# Fitting a nanobody to a HicB-like antitoxin

The site on this HicB-like antitoxin domain from Bacteroidota poses a mixed chemical problem. A helix displays oily and aromatic side chains next to acidic ones, while a nearby strand and loop offer polar backbone groups. A binder has to cover the oily surface without leaving those polar groups short of partners.

Target sequence: MTITAIIEQGEDGWLVGQLKEFPAVIDQGKTVEELKQNLLAGLQFYLEVQADLTTQEYAGRTYTQESLVA

Starting nanobody: QVKLEESGGGSVQAGGSLRLSCAASGHTDSIVAMGWFRQVPGKEREGVARILPSEDLAWYADSVRDRFTISQDNAKNTVYLQMNSLKLEDTAIYYCTLLQSSDDTDVPFRLVWGQGTQVTVSS

In silico complex, binder last:
């Protein structure tokens, strides 16, 4: 799966980016490389929170977990 | 819009303590999670701690477990990171982050970052 950053020129030399596949993830940076790193950190937080919420739906229930590698 | 302001950073000797604060201002309803990341220059940001207040849930990275505590004020607009037994390797810029749900059907969630606060641990 490819994750895509949509990048625009912001103010005062800043770049602004948003993940196409995860619209909640928006950030800025002075370089494309900095912006990509910031967006990836934001994606990590977003996914970890969503995973926590999903796991909490199973609180008190019997279940197993298996890892998938795509 | 929500804005985050970190404070409480500074210099401390190894073994010491610091308390970081992150205040959310602006349109602060429907906060799903708040958390802390840290970054050493030239390295990627790493997750430190997060709190999901409606779930009464806190998470910590293994490297800080038992030394750091994340908490919120009663209004749930300010998150704190109590950092005890600080080590040299805890030196970093600490960033606050927040995930907020939205009524906007095109953007149901919004992620916000603070500007960062420096923590320096010396021997």
């Amino acid at each position: 799966m490819t994750i895509t950053a949509i990048i625009e020129q912001g103010e005062d030399g800043w770049l602004v980016g948003q993940l196409k596949e995860f619209p909640a993830v928006i950030d800025q940076g002075k370089t494309v490389e900095e912006l990509k790193q910031n967006l990836l950190a934001g994606l990590q937080f977003y996914l970890e929170v969503q995973a926590d919420l999903t796991t909490q739906e199973y609180a008190g229930r019997t279940y197993t977990q298996e890892s998938l590698v795509a | 819009q929500v804005k985050l302001e970190e404070s409480g950073g500074g210099s401390v000797q190894a073994g010491g303590s610091l308390r970081l604060s992150c205040a959310a201002s602006g349109h602060t309803d429907s906060i799903v999670a708040m958390g802390w990341f840290r970054q050493v220059p030239g390295k990627e940001r790493e997750g430190v701690a997060r709190i999901l207040p409606s779930e009464d849930l806190a998470w910590y990275a293994d490297s800080v477990r038992d030394r750091f505590t994340i908490s919120q004020d009663n209004a749930k607009n300010t998150v704190y990171l109590q950092m005890n037994s600080l080590k040299l390797e805890d030196t970093a810029i600490y960033y606050c982050t927040l995930l907020q749900s939205s009524d906007d059907t095109d953007v149901p969630f919004r992620l916000v970052w603070g500007q960062g606060t420096q923590v320096t641990v010396s021997s």

The structures and binding effects here are model predictions, and experiments might show otherwise. Numbering runs sequentially along each chain, without an antibody scheme. Every edit is in the binder and is compared with the baseline, the best design so far.

## Trial 1

Is R50Y + L98I + D106R positive, negative or null for predicted affinity?

Result: Strongly negative, most likely. No reliable complex emerges. In the baseline, binder Arg50 lies against target Phe45 and forms salt bridges with Glu48 and Asp52, which neutral tyrosine cannot do. That is a plausible cause, although the two edits at marginal contacts may contribute.

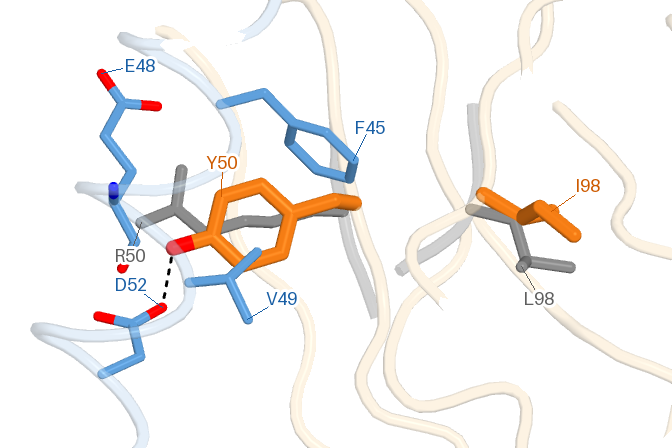
R50Y and L98I near target Phe45, Glu48 and Asp52, with old side chains gray, new ones orange and target residues blue. The close-ups each come from a single predicted structure, whose polar contacts are dashed; the text counts only contacts that most of the models share.

## Trial 2

Is binding predicted to be tighter or looser after G35Y + R50E + L52S?

Result: Much looser. The binder cannot be placed with confidence. Its Glu50 would face the target's acids with a like charge, Ser52 offers less surface to target Asp52 and Leu53, and Tyr35 adds bulk beside target Phe45. Any of these could be responsible.

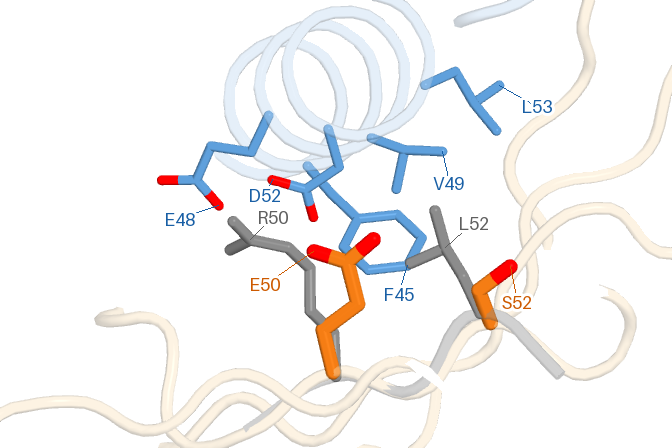
R50E and L52S, laid onto the baseline pose, near target Glu48, Asp52 and Leu53.

## Trial 3

Would the binder be expected to bind better or worse after L52D + L99V + D106E?

Result: Far worse, apparently. The binding geometry becomes uncertain. The binder's new aspartate would sit beside the target's own Asp52, inviting repulsion, while valine may fall short of target Tyr46 and Val49, which binder Leu99 reaches.

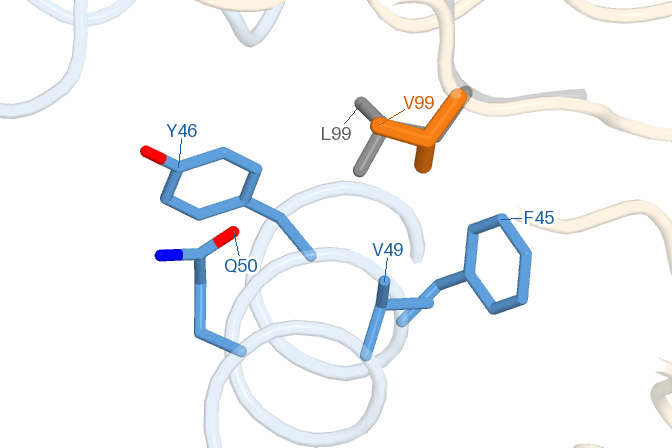
L99V beside target Phe45, Tyr46 and Val49.

## Trial 4

Is modelled binding better after L52K + E55W + L99I, or not?

Result: Not. It is far worse, with no dependable pose. Lysine might seem suited to target Asp52, but it replaces a leucine that also covers target Leu53. Bulky tryptophan near target Gln56 and altered branching at binder position 99 are further suspects.

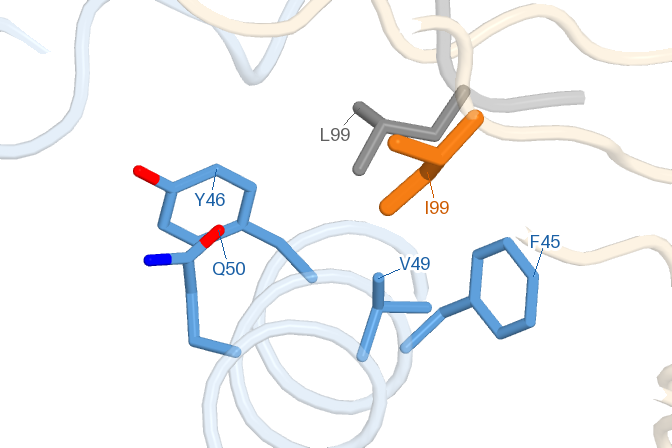
L99I beside target Phe45, Tyr46 and Val49.

## Trial 5

Up, down or flat: predicted binding after R50K + L99A + L111D?

Result: Sharply down. No convincing complex forms. Lysine preserves the charge, but both leucines give up their hydrophobic bulk. Binder Leu111 covers target Val25, Gly42 and Phe45, probably a costly place to bury an aspartate.

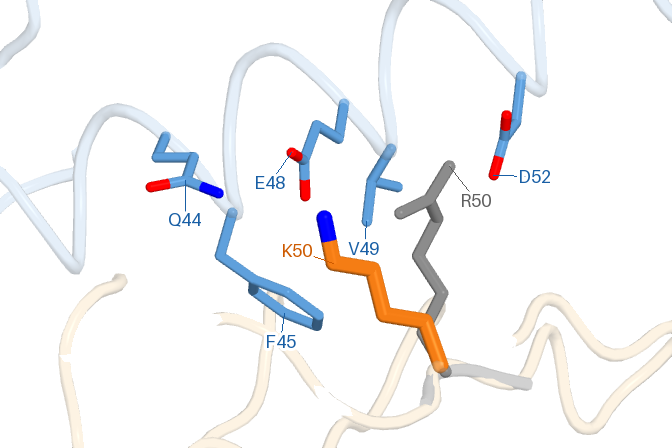
R50K, laid onto the baseline pose, near target Phe45, Glu48 and Asp52.

## Trial 6

Is predicted binding diminished in the T97I variant?

Result: No; it is enhanced. Binder residue 97 touches target Phe45 both before and after. Isoleucine keeps threonine's branched shape but trades the hydroxyl for hydrocarbon, which probably suits the aromatic ring better. T97I joins the baseline.

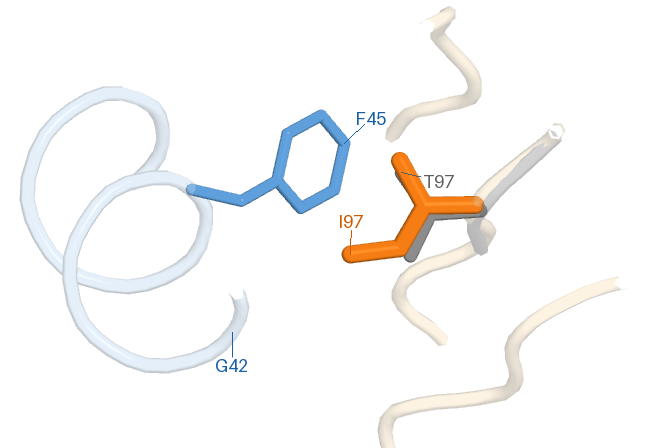
T97I beside target Gly42 and Phe45.

## Trial 7

Does D29S + A33S + L111Y rate as positive, negative or null for computed affinity?

Result: Negative, most likely. Binder Tyr111 gains hydrogen bonds to target Asp27 and the Ile26 backbone, yet positions 33 and 111 both lose touch with target Phe45. Binder Leu57 also leaves target Gln56, and position 29 makes no lasting contact. New hydrogen bonds do not guarantee a net gain.

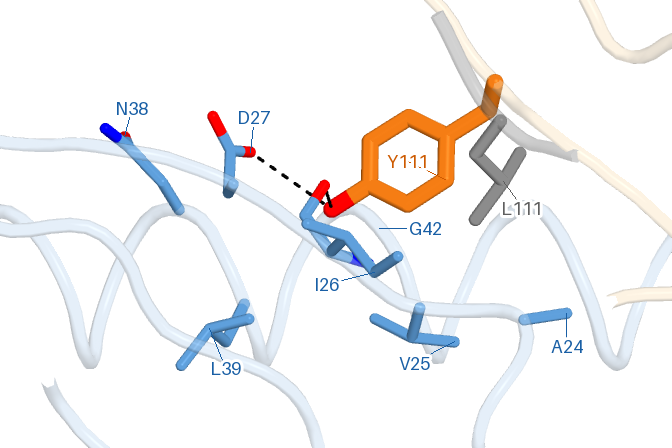
L111Y near target Val25, Ile26, Asp27 and Gly42.

## Trial 8

Tighter or looser predicted binding after A33S + S101I + L111Y?

Result: Tighter. Binder Ser33 and Tyr111 make the same contacts as in trial 7, but S101I now replaces D29S. Ile101 has no steady contact with the target, so it may act through the shape of the CDR3 loop, where binder Val107 newly meets target Ala24. All three edits carry forward.

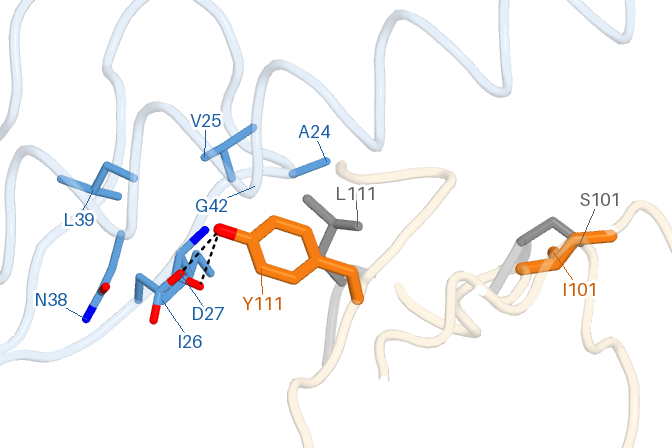
L111Y and S101I, with target Ala24, Val25, Ile26 and Asp27.

## Trial 9

Should the binder bind better or worse after F109L, by prediction?

Result: Worse, apparently. Binder Phe109 spans target Tyr46 and Gln50, whereas leucine here keeps only Tyr46. A broad aromatic ring seems to fit this part of the helix better than a smaller aliphatic group.

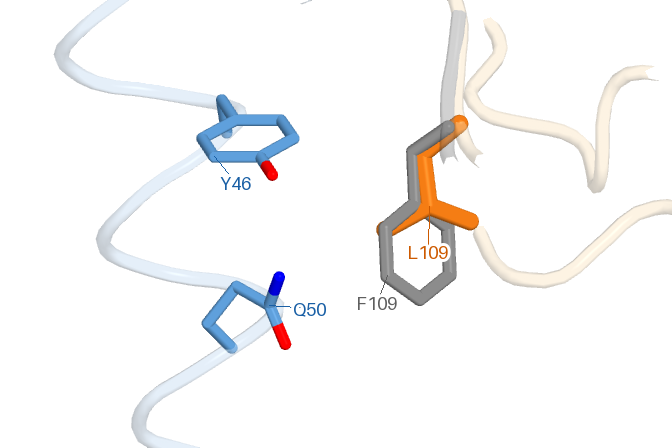
F109L beside target Tyr46 and Gln50.

## Trial 10

Does expected binding improve after L98S + F109D + Y111S, or not?

Result: Not. It is much worse. Binder Asp109 only grazes target Tyr46 and Ala24. Binder Ser111 hydrogen-bonds to the Ala24 backbone but gives up the tyrosine's contacts with target Val25, Ile26, Asp27 and Gly42. Position 98 stays marginal, so the missing rings are the likelier explanation.

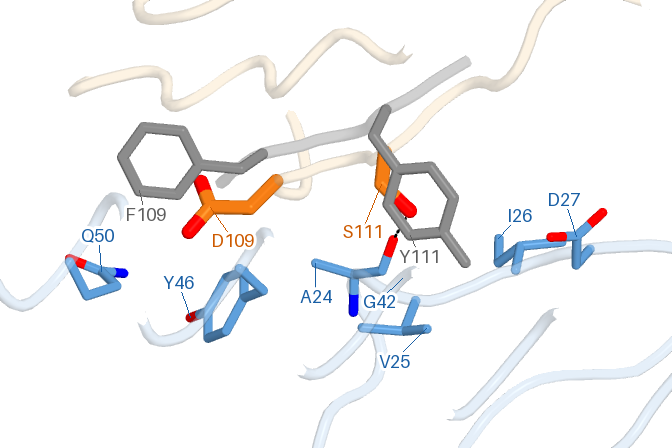
Y111S and F109D near target Ala24, Val25, Asp27 and Tyr46.

## Trial 11

Does modelled binding go up, down or stay flat after G35V + L99G + Y111D?

Result: Far down. No trustworthy pose remains. Glycine removes the binder side chain covering target Phe45 and Val49, valine may crowd Phe45, and aspartate swaps a hydrogen-bond donor for a like charge near target Asp27.

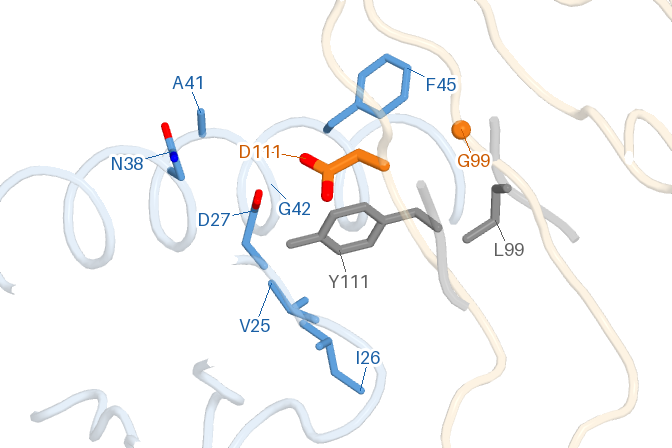
Y111D and L99G near target Val25, Asp27 and Phe45.

## Trial 12

Is binding expected to be diminished in the D29S + P53L + D106N variant?

Result: No; it is enhanced. None of these binder positions touches the target consistently, before or after, so contacts do not explain the gain. Removing two negative charges might help against an acidic site, but D29S also appears in the weaker variant of trial 7. All three edits enter the baseline.

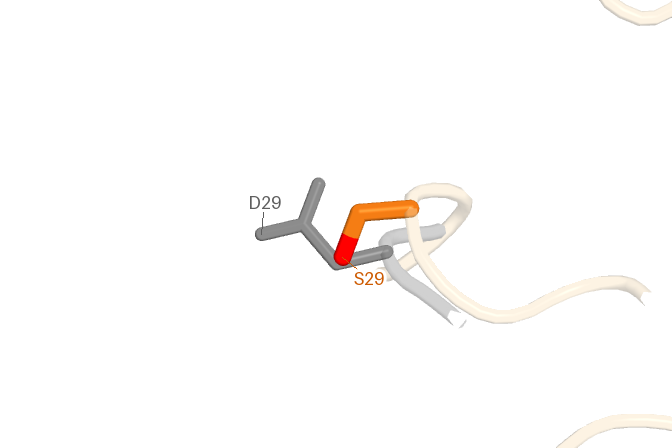
D29S, with no target residue close enough to be drawn.

## Trial 13

Positive, negative or null for predicted affinity: E55P + L99Y + V107L?

Result: Strongly negative, most likely. Binder Tyr99 adds contact with target Tyr46 and a hydrogen bond to Gln50. Binder Leu107 trades target Pro23 for Ile26, and Pro55 still meets target Gln56. These contacts do not account for the drop; strain from the proline or the larger side chains is possible.

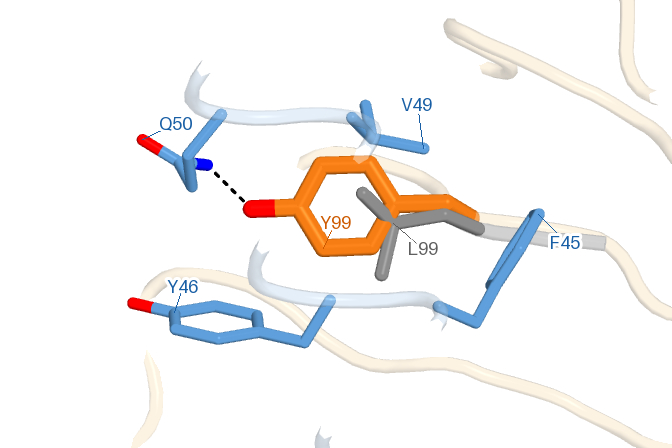
L99Y beside target Phe45, Tyr46, Val49 and Gln50.

## Trial 14

Is computed binding tighter or looser after E55D + V107R + F109S?

Result: Much looser. Binder Asp55 hydrogen-bonds to target Gln56, but Arg107 loses valine's hold on target Pro23 and Ala24, and Ser109 merely brushes Tyr46 and Ala24. One polar contact seems poor compensation for two hydrophobic patches.

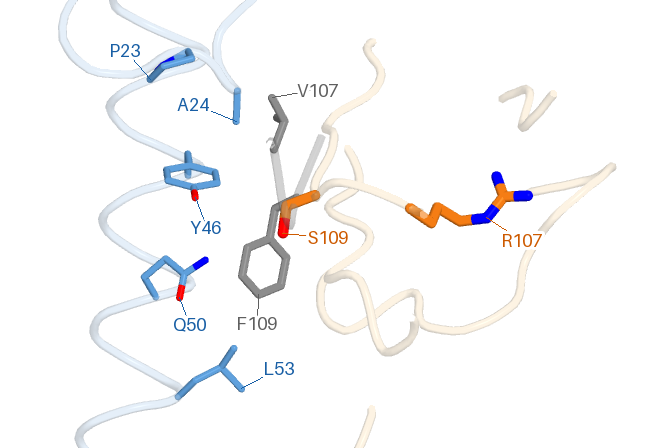
F109S and V107R near target Pro23, Ala24, Tyr46 and Gln50.

## Trial 15

Would R50K + L57W + F109L make predicted binding better or worse?

Result: Far worse, apparently. Binder Lys50 retains the salt bridges, Trp57 rests against target Asp52, and Leu109 this time reaches both target Tyr46 and Gln50. The contacts leave the loss unexplained. F109L is unfavorable alone, but the share of each edit here is unknown.

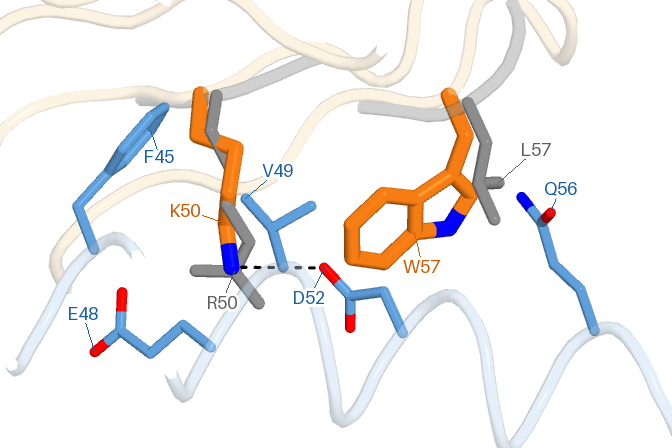
R50K and L57W near target Glu48, Asp52 and Gln56.

## Trial 16

Is binding predicted to be better after G35M, or not?

Result: Not. It is far worse, and the binder has no well-defined placement. Binder Gly35 lies just within reach of target Phe45. Its lack of a side chain probably leaves room for that ring, consistent with the poor results of the Tyr35 and Val35 variants.

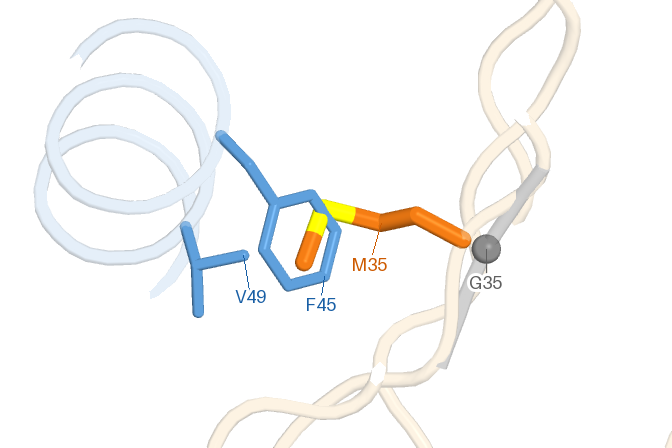
G35M, laid onto the baseline pose, beside target Phe45 and Val49.

## Trial 17

Up, down or flat: expected binding after R50N?

Result: Steeply down. This edit alone leaves no credible complex. Short, neutral asparagine cannot reproduce the binder arginine's reach along target Phe45 or its salt bridges to Glu48 and Asp52, suggesting that length and charge matter here.

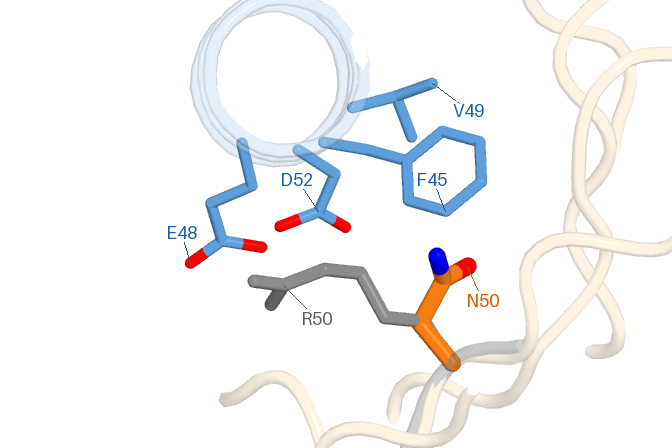
R50N, laid onto the baseline pose, near target Phe45, Glu48 and Asp52.

## What this target wants

The best design comes from trial 12 and carries D29S + A33S + P53L + T97I + S101I + D106N + L111Y. Its modelled interface is confident, and it is predicted to bind far better than the starting nanobody.

Final sequence: QVKLEESGGGSVQAGGSLRLSCAASGHTSSIVSMGWFRQVPGKEREGVARILLSEDLAWYADSVRDRFTISQDNAKNTVYLQMNSLKLEDTAIYYCILLQISDDTNVPFRYVWGQGTQVTVSS

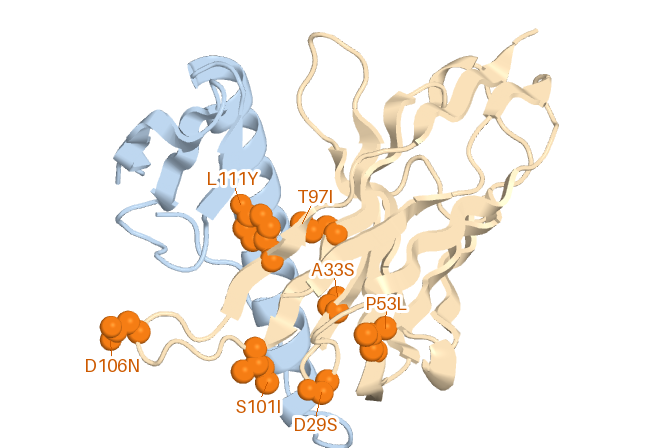
The final complex, with the target pale blue, the binder pale orange and side chains that differ from the start as orange spheres.

The predictions favor a hydrophobic surround for target Phe45, built from binder Phe37, Ile97 and Leu99, with Gly35 leaving space. They favor arginine at binder position 50, facing target Glu48 and Asp52, and phenylalanine at 109, against target Tyr46 and Gln50. Single edits support the choices at 35, 50, 97 and 109.

Evidence elsewhere comes from combined edits and is less certain. The best design keeps binder Leu52 against target Leu53, and Val107 against the target's Pro23 and Ala24. At the target's strand, binder Tyr111 and Trp113 pair aromatic bulk with hydrogen bonds to Asp27, though the tyrosine accompanies a gain only alongside Ser33 and Ile101.

The predictions argue against filling the space at binder position 35, removing the charge at 50, or putting small or acidic residues at 52, 99, 109 and 111. Added hydrogen bonds do not appear to make up for lost hydrophobic fit.